Student: A tryptophan on one of the target's strands sits between two helices of an 88-residue minibinder. The target is a cyclophilin TM1367-like domain-containing protein from Chloroflexota.

Its sequence is: MSDKKIVIQTGDITLNAILFDTSTANKIFNQLPITSLGNRWGDEIYFSIDISDELKDESTDLFNVGDLAFWPPGNAFCIFWGPTPASEKDEIRAASPANLIGQIIDNPLELSSISSGEEIIIKVSE

The binder starts as: QRRLAERVVEADLSEMLSELGLFDENDLPPLLAVIDAYEKRMDEPGAREKAKRRVLRIANNSQGLTDAQRAALDTALDNIFDKVRALQ

Here is the predicted structure of the unmutated complex.
């Protein structure tokens, strides 16, 4: 398995994560570093990136804490750590299906205070 | 043709939410994605009801809905989904 290590930075928060060996994740990795402005949506932050891709057969709208996904409708990198406005109860649900691309290694709940408009940087881990 | 339909739906949704006092710019991309998913699956049984339930859930979880807002949104969504079907 050829997982690729990345760092997610926003404000004073730095989180180690991995991108999986999927075609979508590899496209994103090859475009790092990426800087964008976050859009907070419940316990999710997402931001557009200059990559397009289509939903893959294994795409889903149900995720786990710390999952990273690519959401084709917005060409968006998504970071989940809890329920969204689309969720029932405790589940973590996207508005529509997305491609799972990775996972945060550190504690994703550190993102709980992030606001829309904050800058998010994704870069290769040294 | 598809790009024109997307612009019309976005404008109608934005206007409808504003008229109901429910506009939230952070909800707009997610809500448009629900409508887009409906468009792609509209011939499946229960597709409209599933899409309406998702939109109502998002709006209620984001802002809370009065009974009057819920009823108005439900009716307005039928108009939007009718337009989506007509533009196919």
């Amino acid at each position: 398995m050829s997982d690729k290590k990345i760092v997610i930075q926003t404000g004073d928060i730095t989180l180690n994560a991995i991108l999986f060996d999927t075609s979508t994740a590899n496209k994103i990795f090859n475009q790092l570093p990426i800087t964008s402005l976050g859009n907070r949506w419940g316990d999710e932050i997402y931001f557009s990136i200059d990559i397009s891709d289509e939903l893959k057969d294994e795409s889903t709208d149900l995720f786990n804490v710390g999952d990273l996904a690519f959401w084709p409708p917005g060409n968006a990198f998504c970071i989940f750590w809890g329920p969204t406005p689309a969720s029932e109860k405790d589940e973590i649900r996207a508005a529509s299906p997305a491609n799972l691309i990775g996972q945060i290694i550190d504690n994703p709940l550190e993102l709980s205070s992030i606001s829309s408009g904050e800058e998010i940087i994704i870069k290769v881990s040294e | 043709q598809r790009r024109l339909a997307e612009r019309v739906v976005e404008a109608d949704l934005s206007e409808m939410l504003s008229e109901l006092g429910l506009f939230d710019e952070n909800d707009l991309p997610p809500l448009l994605a629900v409508i887009d998913a409906y468009e792609k699956r509209m011939d499946e049984p229960g597709a409209r009801e599933k899409a309406k339930r998702r939109v109502l859930r998002i709006a209620n979880n984001s802002q809370g809905l009065t009974d009057a807002q819920r009823a108005a949104l439900d009716t307005a969504l039928d108009n939007i989904f009718d337009k989506v079907r007509a533009l196919q």

Tutor: That is the target's Trp41. Binder helix 2 also covers the target's Trp71, Pro73 and Ala95, while helix 3 lies along its loop from Pro85 to Glu88. All structures and binding effects here, however plausible, are computed rather than measured.

Student: What does N26Q do in helix 2?

Tutor: It is predicted to strengthen binding. Asn26 only grazes the target's Arg40, Trp41, Tyr46 and Ser116, whereas Gln26 hydrogen-bonds to Ser116, probably thanks to its longer reach. This becomes the template, the best design so far, against which new mutations are compared.

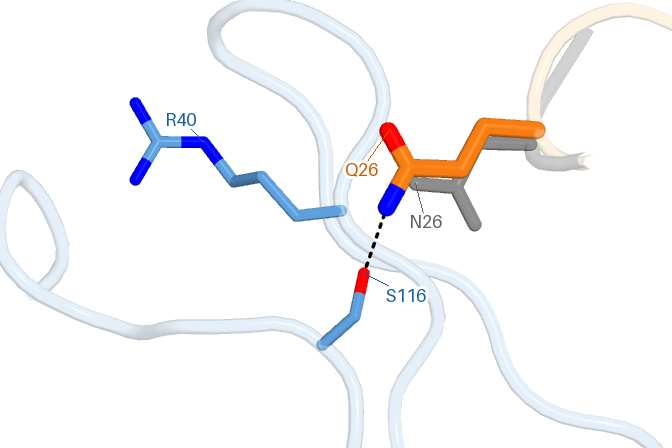
N26Q near the target's Arg40 and Ser116, with the old side chain gray, the new one orange and target residues blue. Here and below, any dashes link polar atoms that lie close in one sampled model; the discussion ignores those that don't recur across predictions.

Student: And I58V, in helix 3?

Tutor: The model makes it far less likely to bind. Ile58 rests against the target's Trp41, Pro85 and Ala86, and with valine no reliable pose emerges. Removing a methyl group may leave that nonpolar patch underfilled.

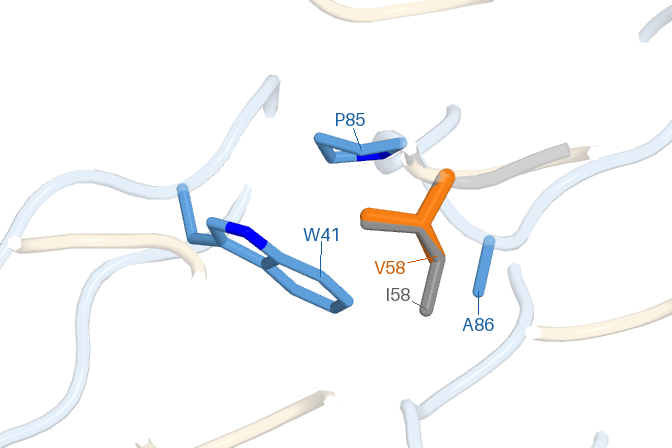
I58V with the target's Trp41, Pro85 and Ala86.

Student: How does Q26Y/P29R fare?

Tutor: It is expected to be a much weaker binder. Arg29 hydrogen-bonds to the target's Ser48 and lies against Trp71, which Pro29 only brushed, but Tyr26 loses the Ser116 bond and finds no lasting partner. The binder's Asp27 switches its hydrogen bond from Trp41 to Tyr46, and its Arg54 lets go of the Ala94 backbone. Either mutation could be responsible.

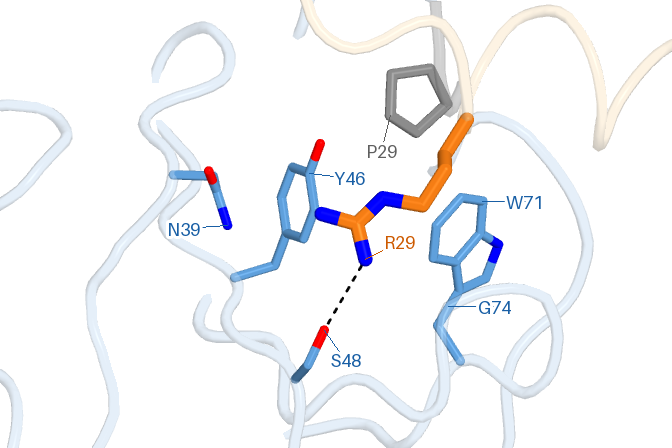
P29R with the target's Tyr46, Ser48 and Trp71.

Student: What about A33S/S62N?

Tutor: That pair is expected to hurt badly. Ser33 keeps alanine's contacts with the target's Trp71 and Pro73 and adds a hydrogen bond to Ser96. Asn62, like the serine before it, hardly reaches Pro85. The binder's Gln26 loses its Ser116 bond, so the new hydrogen bond comes with a loss elsewhere.

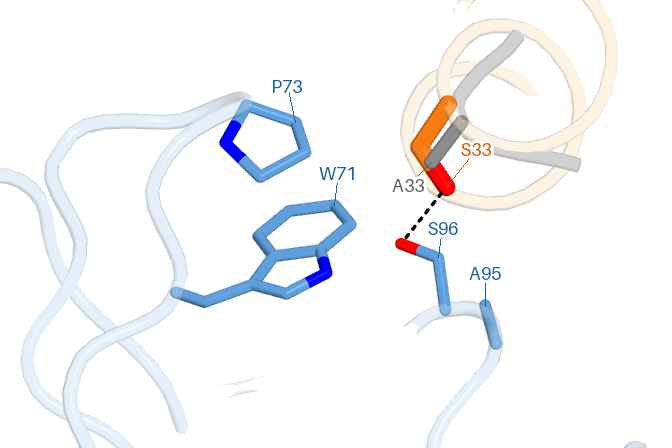
A33S with the target's Trp71, Pro73 and Ser96.

Student: What happens with P29N/R57I?

Tutor: Predicted binding weakens sharply, and the model cannot place the binder with confidence. In the template, Arg57 lies along the target's Ala86 and Glu88 and forms a salt bridge with the latter. Isoleucine cannot pair with that charge, though Asn29 may share the blame.

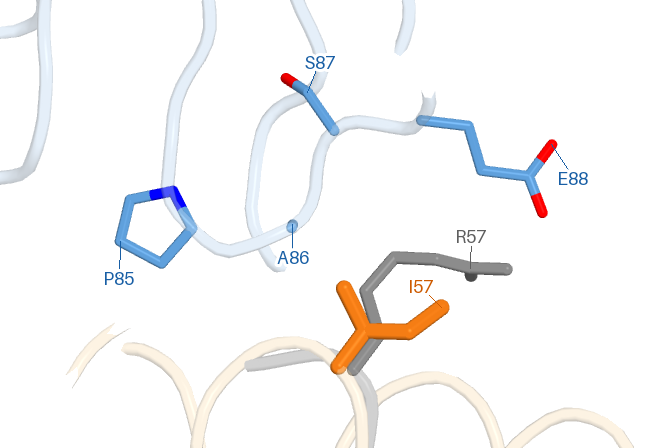
R57I laid onto the earlier design's pose, beside the target's Ala86 and Glu88.

Student: And R57D by itself?

Tutor: It is predicted to weaken binding greatly. Arginine's packing and salt bridge give way to a negative charge near the target's negative Glu88. Attraction presumably turns into repulsion.

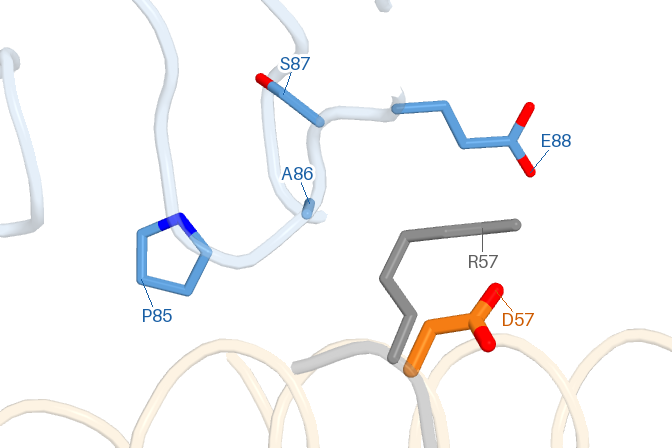
R57D with the target's loop from Pro85 to Glu88.

Student: Where does S62V lead?

Tutor: To a design far less likely to bind, by the model. Val62 settles against the target's Pro85, which serine only skimmed, and the backbone of the binder's Gln26 gains a hydrogen bond to Tyr46. These added contacts do not explain the drop.

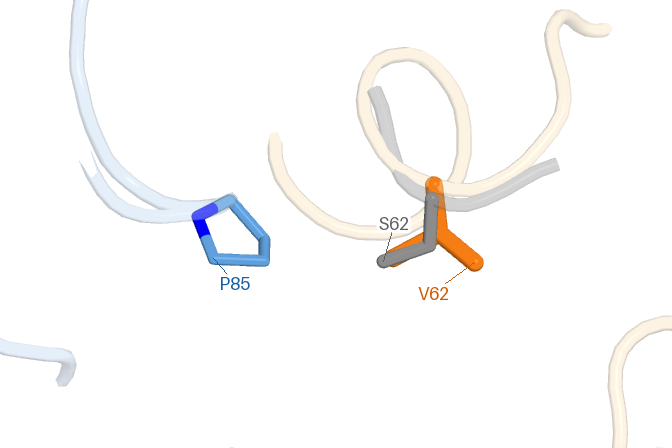
S62V beside the target's Pro85.

Student: What comes of R57W/N61A?

Tutor: A much weaker binder is expected, with no trustworthy pose. Tryptophan cannot replace the salt bridge to the target's Glu88. Asn61 sits against Pro85 and hydrogen-bonds to the backbone of Pro85 and Ser87, which alanine's side chain cannot do. Both anchors on that loop go at once, so their shares are unknown.

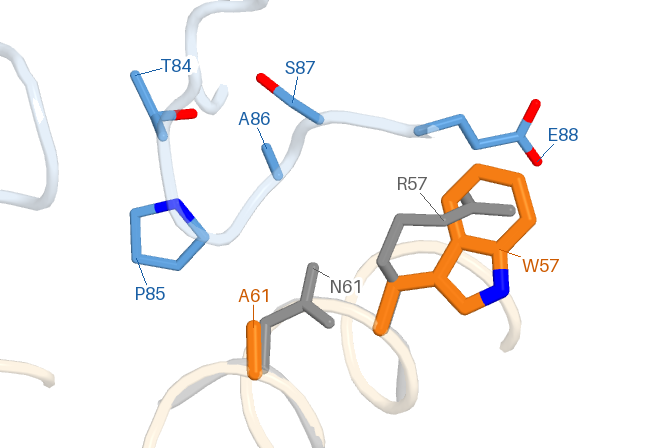
R57W/N61A laid onto the earlier design's pose, along the target's loop from Thr84 to Glu88.

Student: How about A33V?

Tutor: It is expected to hurt severely. Ala33 fits against the target's Trp71 and Pro73, but the valine variant has no dependable placement. The space may be too tight for a branched side chain, which also suits a helix less well.

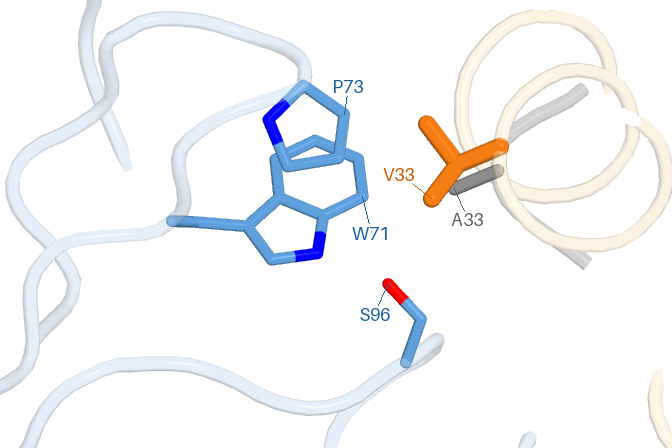
A33V with the target's Trp71, Pro73 and Ser96.

Student: What does this round's A37R/N61T do?

Tutor: Binding is predicted to be far weaker. Ala37 scarcely meets the target's Ser96, while Arg37 reaches Pro97. Thr61 keeps the packing and backbone hydrogen bond at Pro85 but loses the bond to Ser87. That loss could matter, although the arginine's effect cannot be separated from it.

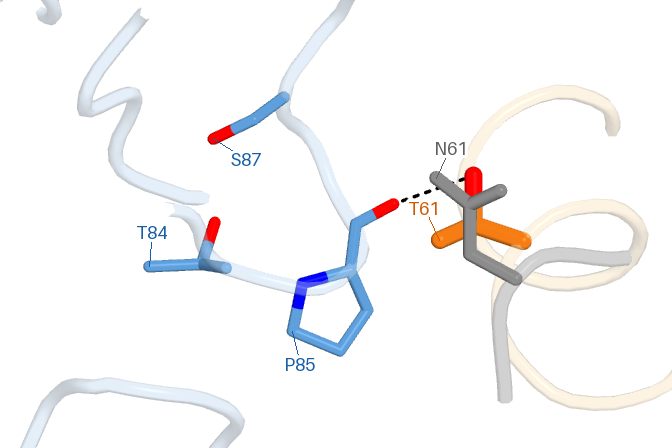
N61T with the target's Thr84, Pro85 and Ser87.

Student: And V34I/I58V?

Tutor: The pair is expected to hurt, though less than I58V alone. Ile34 touches the target's Ala95 as valine did, and Val58 keeps isoleucine's partners, Trp41, Pro85 and Ala86. The binder's Arg54 loses its bond to the Ala94 backbone. Extra bulk at 34 may partly offset the smaller residue at 58.

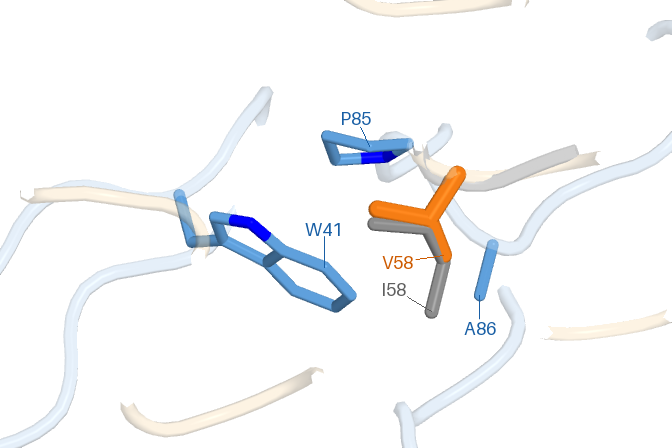
I58V, here paired with V34I, beside the target's Trp41, Pro85 and Ala86.

Student: What is the outcome for D27V/A33H?

Tutor: It is much less likely to bind, by the model, which finds no convincing pose. Valine cannot make Asp27's hydrogen bond to the target's Trp41, and histidine may crowd Trp71 and Pro73. Crowding would fit A33V, but this pair does not isolate it.

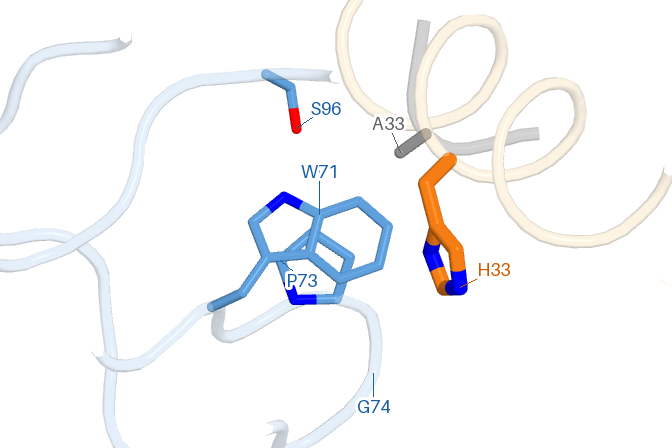
A33H with the target's Trp71, Pro73 and Ser96.

Student: What about P30H?

Tutor: This one is expected to be a stronger binder. Pro30 contacts only the target's Trp41, while His30 also nestles against Tyr46, Trp71 and Ala95. Its flat ring probably fills this aromatic hollow more completely. The mutation joins N26Q in the template.

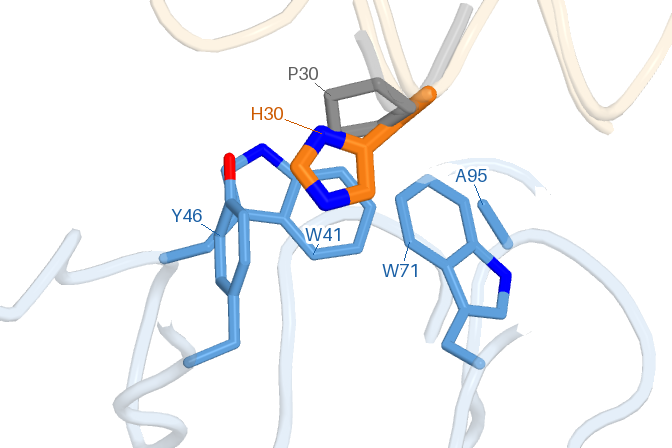
P30H among the target's Trp41, Tyr46, Trp71 and Ala95.

Student: How does P29Q/A59L compare with that?

Tutor: It is expected to help. Where Pro29 made glancing contact, Gln29 hydrogen-bonds to the target's Tyr46 and leans on Trp71. The binder's Gln26 now lies against Trp41 and bonds to Tyr46 and the Arg40 backbone, though the Asp27 bond to Trp41 and the Asn61 bond to Ser87 disappear. Neither alanine nor leucine at 59 steadily touches the target. Gln29 is the more visible contributor, but Leu59 could act through the binder's fold, so the credit stays with the pair. Both enter the template.

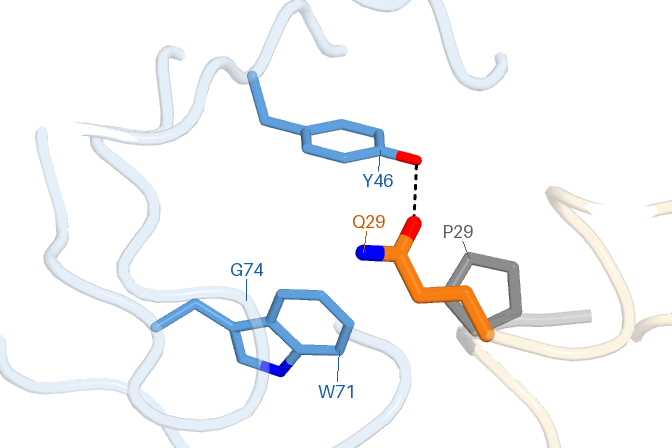
P29Q with the target's Tyr46, Trp71 and Gly74.

Student: And I35L?

Tutor: Predicted binding is about the same. Neither side chain holds a contact with the target, and the two are alike in size and greasiness. The template keeps Ile35.

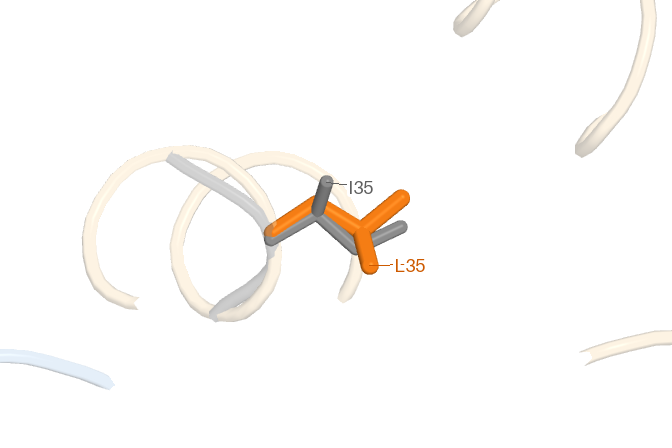
I35L, with no target residue close enough to be drawn.

Student: What does V34M do?

Tutor: It is predicted to weaken binding. Val34 sits against the target's Ala95, whereas Met34 only brushes Ala95 and Ser96. The binder's Arg54 also loses its packing on Arg93 and its hydrogen bonds to the Ala94 and Ala95 backbone. The long, flexible methionine may disturb that corner.

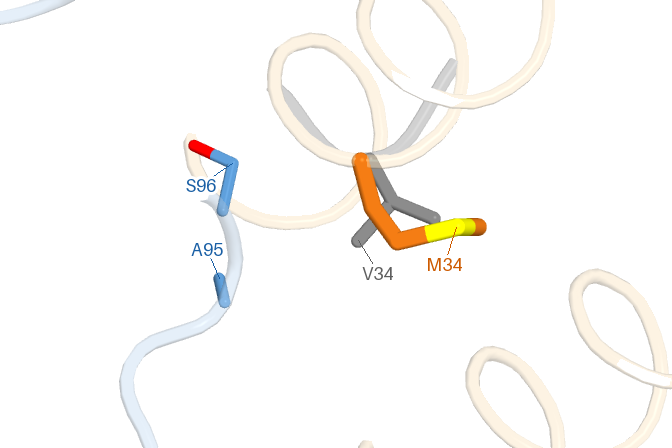
V34M with the target's Ala95 and Ser96.

Student: So which design comes out best?

Tutor: The one carrying N26Q/P29Q/P30H/A59L. It is expected to be a far stronger binder than the start, and its interface is modelled with confidence.

Its sequence is: QRRLAERVVEADLSEMLSELGLFDEQDLQHLLAVIDAYEKRMDEPGAREKAKRRVLRILNNSQGLTDAQRAALDTALDNIFDKVRALQ

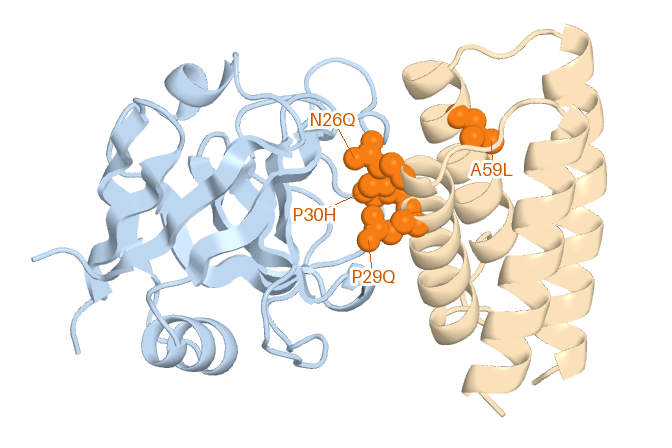
The final complex, with the target pale blue, the binder pale orange and side chains that differ from the start as orange spheres.

Student: What does this target want from a binder?

Tutor: On helix 2, the predictions favor histidine at 30 amid the target's Trp41, Tyr46 and Trp71, with glutamines at 26 and 29 offering hydrogen bonds to Tyr46. They favor small alanine at 33 against Trp71 and Pro73, and compact valine at 34 against Ala95.

On helix 3, the best design keeps Arg54, never itself mutated, pairing with the target's Asp61 and bonding to the Ala94 and Ala95 backbone. The predictions favor positive Arg57 opposite Glu88, isoleucine at 58 against Trp41, Pro85 and Ala86, and Asn61 bonding to the Pro85 backbone, though 61 changes only in paired mutations.

They disfavor negative charge at 57, valine at 33, 58 or 62, and methionine at 34. They also caution against judging a mutation by its new contacts alone, since several variants gain one and are still expected to bind more weakly.